# Side-chain replacements in a minibinder against endoribonuclease YbeY

The target is endoribonuclease YbeY from Actinomycetota.

Target sequence: MREAARASLTAVGLADGHLAIALVEEERMRDLNATHRGVDRPTDVLSFPIDGAQPSAGPRELGDVVICPEHTADLEEAVVHGVLHLCGHDHERDDGEMLSLQRRVLRELRA

Starting binder sequence: QEVEIIPFGPPEPIFIPLKDKKEYAFGVLPHVLIWLQPDPEDPSKQLVGVNVRYFEDGKHKVRTRTYPEEELPEVIARYQ

Predicted complex (target, then binder):
Amino acid sequence: MREAARASLTAVGLADGHLAIALVEEERMRDLNATHRGVDRPTDVLSFPIDGAQPSAGPRELGDVVICPEHTADLEEAVVHGVLHLCGHDHERDDGEMLSLQRRVLRELRA
Amino acid sequence: QEVEIIPFGPPEPIFIPLKDKKEYAFGVLPHVLIWLQPDPEDPSKQLVGVNVRYFEDGKHKVRTRTYPEEELPEVIARYQ
């Protein structure tokens, strides 16, 4: 997970930051999804951004990535996906930039 | 639940997890970051920096405070 997260940050051009990755069970993920998204069901990945790519007064706090392994087929992909979201990418609103970047990062991790 | 903190680039903070201190952090992992940085007015001196998470106006935010370097033990104790 650490290598995937760092590779994602490098790929977006950030020189600094810190983030947390939490692995949670289905019930915890359901609670988080209900609390923060209004959806009473589990999901594979939630991201909770704070600073994103914006300048910060102290160390850049990117936020938290929360992953439910029971709903995740590829943990490295889930990490990369979640970290790109912390950095402000949104694959539902872009021209495929995030997914292309995600594929490149995964290819380089697995080379 | 398993949690991994991933620092990336300078400065590298000291991470202090907050047990049962929900009012100081929001999100999945309640914590405080503490680091040392050069004093911008005197680079030969250092300051203790502290990042504390909070929730305001529907957003997760971070508040940064600084203290003289000699206050580091008290600052750490405040959040433990």
């Amino acid at each position: 997970m650490r290598e995937a997260a760092r590779a994602s940050l490098t790929a977006v051009g950030l020189a600094d930051g810190h983030l947390a990755i939490a692995l949670v069970e289905e019930e915890r993920m359901r609670d988080l999804n209900a609390t923060h998204r209004g959806v009473d069901r589990p999901t594979d990945v939630l991201s909770f951004p704070i600073d994103g790519a914006q300048p910060s007064a102290g160390p850049r706090e990117l936020g938290d990535v929360v992953i439910c392994p029971e709903h995740t087929a590829d943990l490295e992909e889930a990490v990369v996906h979640g970290v790109l979201h912390l950095c402000g990418h949104d694959h539902e609103r872009d021209d495929g930039e995030m997914l292309s970047l995600q594929r490149r990062v995964l290819r380089e991790l697995r080379a | 639940q398993e949690v991994e903190i991933i620092p990336f680039g300078p400065p590298e903070p000291i991470f202090i997890p907050l047990k049962d201190k929900k009012e100081y952090a929001f999100g999945v992992l309640p914590h405080v970051l503490i680091w040392l940085q050069p004093d911008p007015e005197d680079p030969s001196k250092q300051l203790v920096g502290v990042n504390v998470r909070y929730f305001e106006d529907g957003k997760h935010k971070v508040r940064t405070r600084t203290y003289p370097e000699e206050e580091l033990p008290e600052v750490i104790a405040r959040y433990q």

All structures and effects on binding are computed estimates, presumably reasonable but not measured.

## Round 1: I6K and L33R

Binder I6 packs against target R2, A5, L19 and I21 and pairs its backbone with L19, while binder L33 rests on target H18 and E61. The prediction for I6K with L33R is impaired binding, so the starting design remains the incumbent.

The variant cannot be placed on the target with confidence. A positive charge probably suits the largely nonpolar site around position 6 poorly, although either replacement could be responsible.

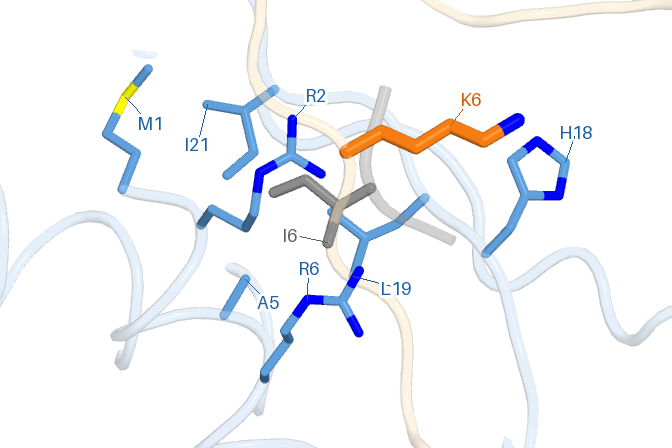
I6K overlaid on the earlier pose near target R2, A5, L19 and I21, with the old side chain gray, the new one orange and target residues blue. Here and below, any dashes link polar atoms that lie close in one sampled model; the description keeps to bonds found in a majority of the models.

## Round 2: P11M

Binder P11 lies in a loop and touches target P59. The P11M variant's predicted binding parallels the incumbent's, and the replacement is not kept.

Methionine touches the same proline, while binder F8 trades target R6 for L14 and H18. Either nonpolar side chain seems adequate at position 11.

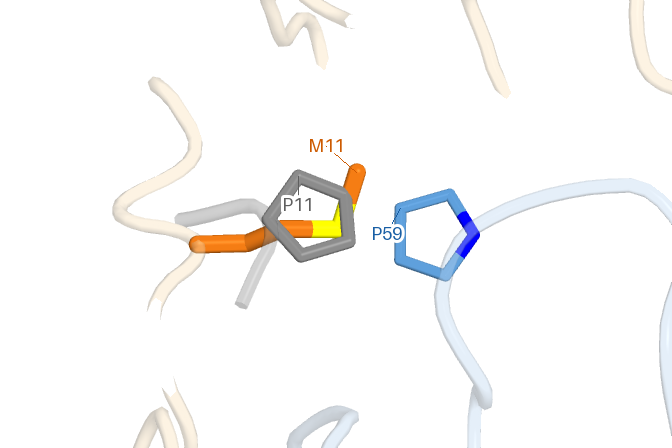
P11M beside target P59.

## Round 3: P7H and L29I

Binder P7, in the first strand, hydrogen-bonds through its backbone to target R6, and loop residue L29 only grazes target A20 and D64. With P7H and L29I, binding is expected to be far stronger, and this variant becomes the incumbent.

H7 hydrogen-bonds to target H18, packs against H18 and P59, and makes a backbone hydrogen bond to R2. I29 settles onto target A20 and D64, with a backbone hydrogen bond to the latter. Histidine's polar ring and isoleucine's branch near the backbone may both improve the fit, but their shares cannot be separated.

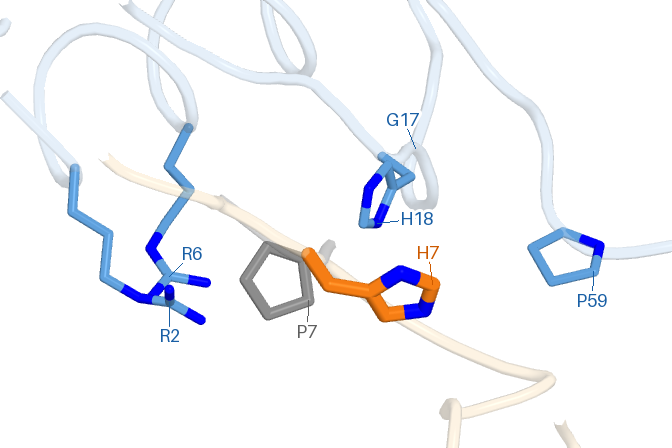
P7H among target R2, R6, G17, H18 and P59.

## Round 4: E2K and E4D

In the binder's first strand, E2 pairs its backbone with target L23, and E4 with target I21. The variant carrying E2K and E4D is modelled to engage the target about as strongly as the incumbent does, and is set aside.

Both pairings persist, with K2 now leaning on target L23 and D4 on M1. These positions appear to tolerate different charged side chains because their hydrogen bonds come from the main chain.

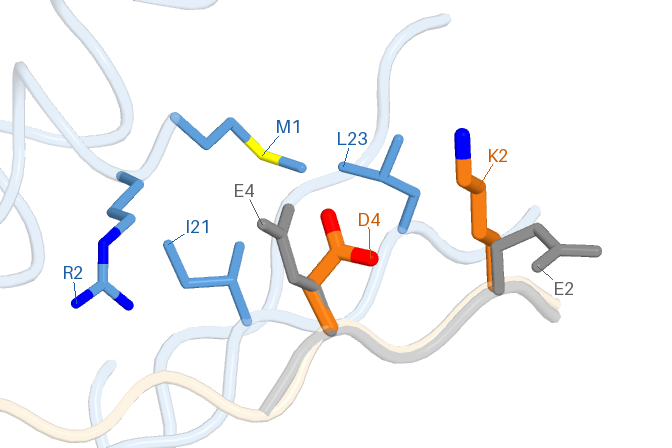
E2K and E4D with target M1, R2, I21 and L23.

## Round 5: I29K and H31T

Binder I29 contacts target A20 and D64, while H31, in the third strand, packs against and hydrogen-bonds to target H18. Modelling I29K with H31T gives essentially unaltered binding, so the incumbent stays.

Neither new residue holds a lasting contact, but binder Y24 now packs against target H18 and hydrogen-bonds to it. That may compensate in part, though the contacts do not fully explain why the losses cost so little.

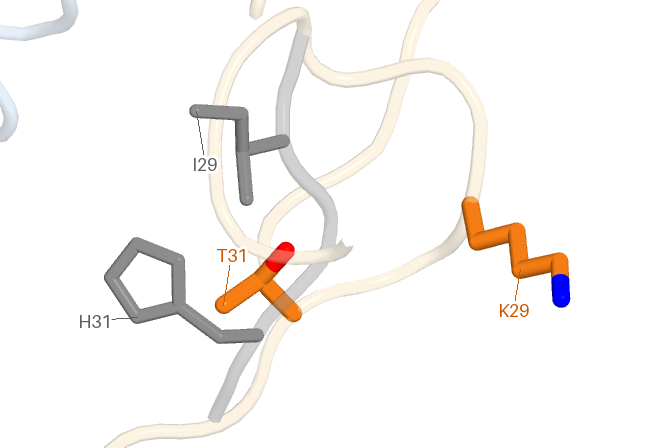
I29K and H31T, with the old binder overlaid on the new pose.

## Round 6: I5Y and G27L

Binder I5, in the first strand, brushes target H18, L19 and A20, and loop residue G27 skims target L32, H36, F48 and D64. With I5Y and G27L, predicted binding outperforms the incumbent's, and both replacements carry forward.

Y5 packs against target H18 and A20, whereas L27 finds no consistent partner. Target H18 also gains contacts with binder I6 and F15 while losing those with H7. The tyrosine ring plausibly covers surface that isoleucine hardly reaches, but leucine could also help by restricting a flexible loop.

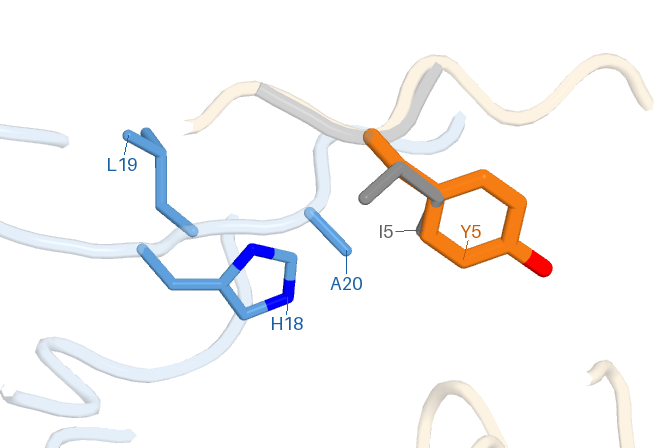
I5Y beside target H18, L19 and A20.

## Round 7: E4Y and F15V

Binder E4 touches target M1 and pairs with the backbone of I21, while F15, in the second strand, rests on target H18. For E4Y with F15V, we expect stronger binding than the incumbent's, and the variant takes its place.

Y4 keeps the glutamate's contacts and adds packing against target L23, while V15 scarcely reaches H18. An aromatic ring probably suits the neighbouring methionine and leucine better than a carboxylate does, although it is not tested alone.

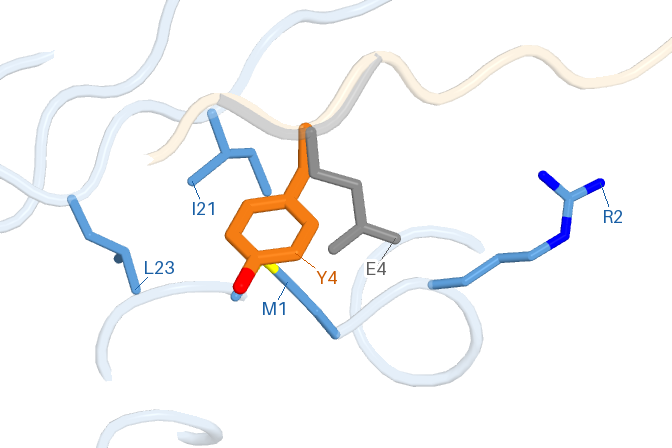
E4Y with target M1, R2, I21 and L23.

## Round 8: I6L and F8R

Binder I6 packs against target R2, L19 and I21. On the same strand, F8 contacts target helix residues R2, A5, R6 and L9 and loop residue D16, and pairs its backbone with G17. With I6L and F8R, the binder is predicted to engage the target far less strongly, and the incumbent stands.

The pose shifts, and neither new residue keeps a stable contact. Arginine is probably unwelcome in a partly nonpolar site flanked by target arginines, and leucine's different branching may add to the loss.

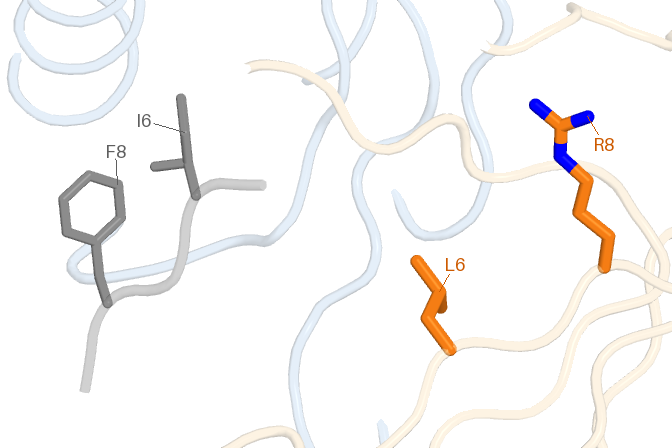
I6L and F8R, with the old binder overlaid on the new pose.

## Round 9: E2D and V15L

Binder E2 pairs with the backbone of target L23, and binder V15 lies at the fringe of target H18. The computed result for E2D with V15L is practically unchanged binding, and neither is retained.

D2 preserves the pairing, and L15 remains marginal. Both replacements are conservative and involve side chains that seem to contribute little.

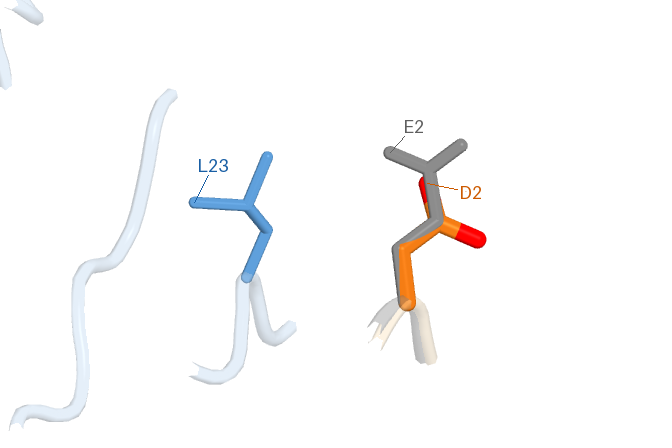
E2D beside target L23.

## Round 10: V3Y and V28Y

Binder V3, in the first strand, lightly touches target I21 and A22, while loop residue V28 packs against target L32 and F48. In predicted binding, the variant with V3Y and V28Y underperforms the incumbent and is dropped.

Y3 packs against target A22, and Y28 keeps valine's partners. Elsewhere, binder N51 loses its hydrogen bond to target P59, and binder T64 leaves target A57. One or both rings may be too bulky to fit without disturbing the wider interface.

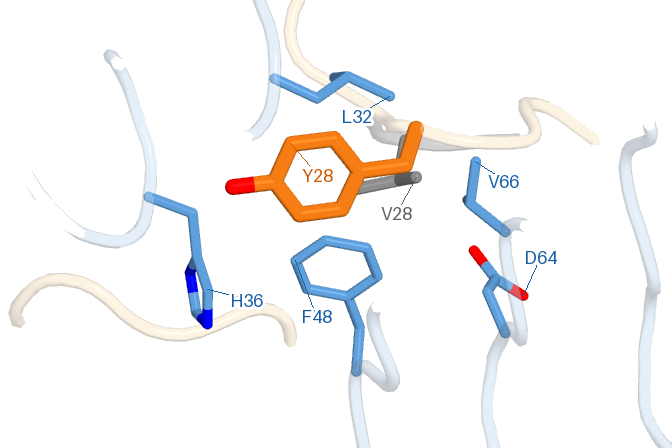
V28Y among target L32, H36, F48, D64 and V66.

## Round 11: F8V and V62A

Binder F8 lies against target R2, A5, R6, L9 and D16, and V62, in the fifth strand, against target I50 and E61. With F8V and V62A, binding is expected to be weaker than the incumbent's, so neither is adopted.

V8 keeps the backbone pairing with target G17 but no longer reaches R2 or A5, and A62 hardly meets its former partners. Binder N51 also loses its hydrogen bonds to target P59 and E61. Smaller side chains probably leave one or both sites underfilled.

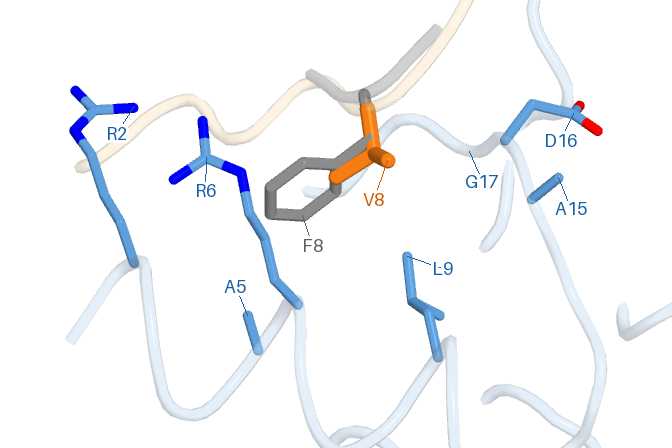
F8V with target R2, A5, R6, L9, D16 and G17.

## Round 12: F8N and W35Y

Binder F8 covers the target helix between R2 and L9, while W35, in the third strand, lies on target G58 and P59. The variant with F8N and W35Y is computed to engage the target much less strongly than the incumbent, and is discarded.

N8 makes no persistent contact, and Y35 retains only target P59. A small polar amide is probably a poor substitute for the phenyl ring, though the smaller ring at position 35 may contribute too.

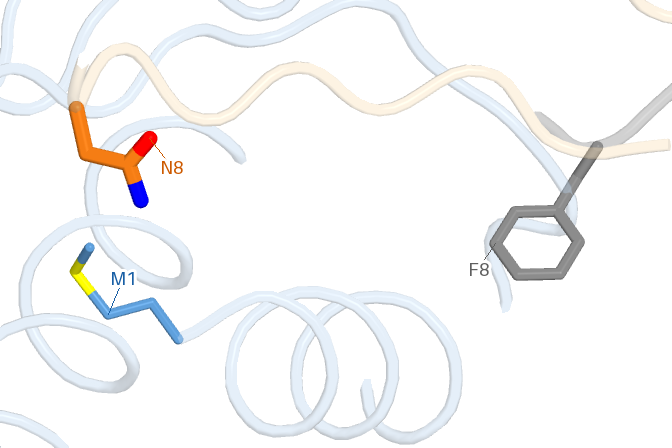
F8N near target M1, with the old binder overlaid on the new pose.

## Round 13: F8D and V15L

Binder F8 packs against the same helix and target D16, whereas binder V15 only grazes target H18. The prediction for F8D with V15L is severely impaired binding, leaving the incumbent in place.

No reliable pose emerges. Because V15L is tolerated in round 9, F8D is the likely cause. Aspartate removes the ring's packing and would bring a negative charge near target L9 and D16, a cost that the nearby arginines apparently cannot offset.

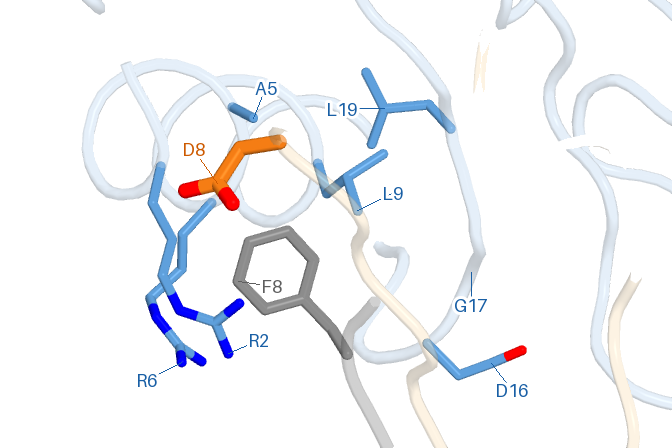
F8D overlaid on the earlier pose, with target R2, A5, R6, L9 and D16.

## Round 14: F8Y

Binder F8, which contacts target R2, A5, R6, L9 and D16, is here replaced alone. The F8Y variant's modelled binding roughly matches the incumbent's, and phenylalanine stays.

Y8 packs against target R6, L9 and A15 and preserves the backbone pairing with G17. Taken with the arginine, valine, asparagine and aspartate variants, this suggests that the site prefers an aromatic ring and can accommodate an added hydroxyl.

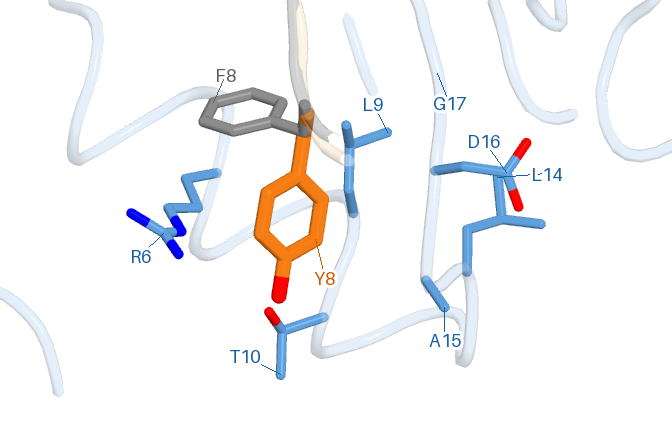
F8Y among target R6, L9, A15 and G17.

## Round 15: Y5R and D20S

Binder Y5 rests on target H18 and A20, while the binder's loop residue D20 has no regular contact with the target. For Y5R with D20S, we expect weaker binding than the incumbent's, and the pair is not kept.

R5 merely brushes target H18, L19 and A20, S20 stays unengaged, and binder H31 moves its hydrogen bond from target H18 to E61. Lost ring packing is the likelier cause, consistent with isoleucine's similarly marginal contact at position 5.

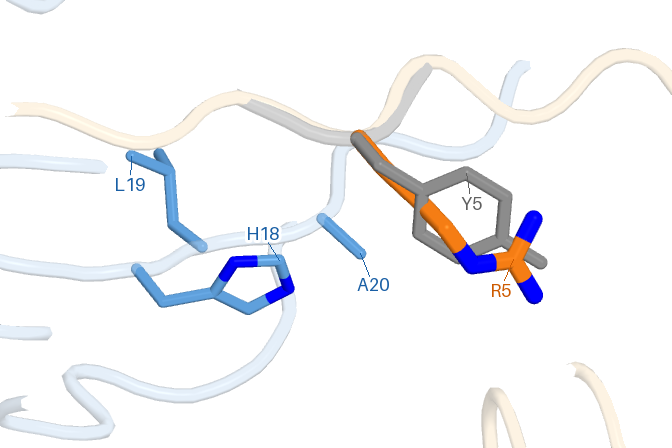
Y5R beside target H18, L19 and A20.

## Round 16: I29F

Binder I29 now packs against target strand residues A20, I21, A22 and D64, with a backbone hydrogen bond to D64. The I29F variant is predicted to engage the target less strongly than the incumbent does, so isoleucine remains.

F29 contacts target A22 and V66 and loses the hydrogen bond. Lost contacts alone may not explain the result, since lysine gives up its contacts in round 5, alongside H31T, without an overall penalty. A rigid ring may crowd a site from which a flexible lysine can turn away.

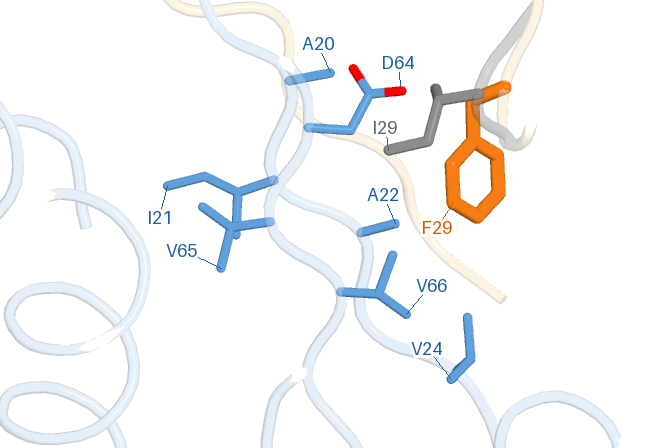
I29F with target A20, I21, A22, D64 and V66.

## Round 17: V28P

The binder's loop residue V28 sits against target L32 and F48. Modelling V28P gives improved binding, and the variant becomes the incumbent.

P28 keeps the contact with target F48, gives up L32 and gains a backbone hydrogen bond to target R28. Nearby, the backbone of binder F26 bonds to target H36, although some contacts farther away lapse. Proline probably holds the loop in a shape that presents its backbone to the target helix, while avoiding the bulk of the tyrosine in round 10.

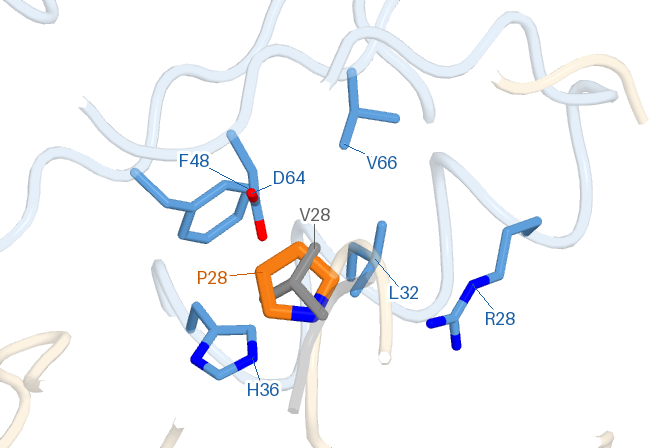
V28P among target R28, L32, H36 and F48.

## The best design and what the target favors

The best design is the round 17 variant, which carries E4Y, I5Y, P7H, F15V, G27L, V28P and L29I. It is predicted to bind far better than the starting design, with a confidently modelled interface.

Final binder sequence: QEVYYIHFGPPEPIVIPLKDKKEYAFLPIPHVLIWLQPDPEDPSKQLVGVNVRYFEDGKHKVRTRTYPEEELPEVIARYQ

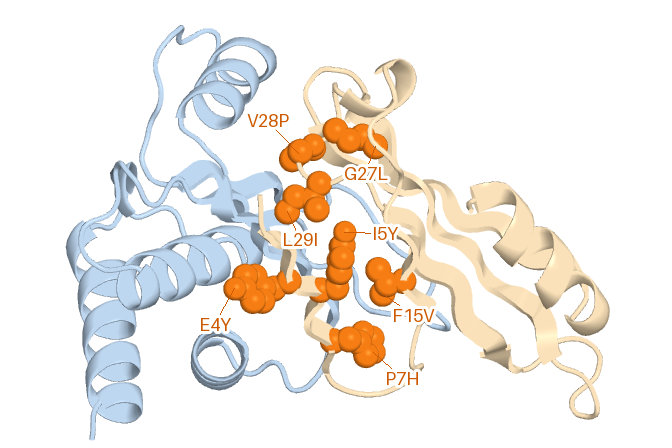
The whole final complex, with the target pale blue, the binder pale orange and side chains that differ from the start as orange spheres.

The predictions favor a binder strand whose positions 2, 4, 6 and 8 pair with the backbone of target L23, I21, L19 and G17. Along it, they favor phenylalanine or tyrosine at 8 against the target helix, with isoleucine at 6 beside it. Tyrosines at 4 and 5 and histidine at 7 also belong to preferred variants, although each arrives with a second replacement.

In the binder's loop, the predictions prefer proline at 28 against target F48 and isoleucine at 29 against the target's strands. Further support appears to come from binder L33, W35 and V62, which pack around target I50 and the loop from G58 to E61. Binder N51 hydrogen-bonds to target E61, and binder R53 forms salt bridges with target E61 and D64, but neither position is varied.

Binder positions 2 and 11 tolerate the replacements tried. The predictions disfavor charged or small side chains at 8 and phenylalanine at 29. They also caution against positive charges at 5, 6 or 33, tyrosine at 3 or 28, and smaller residues at 35 or 62, although these cautions, like those at 8, rest on paired replacements.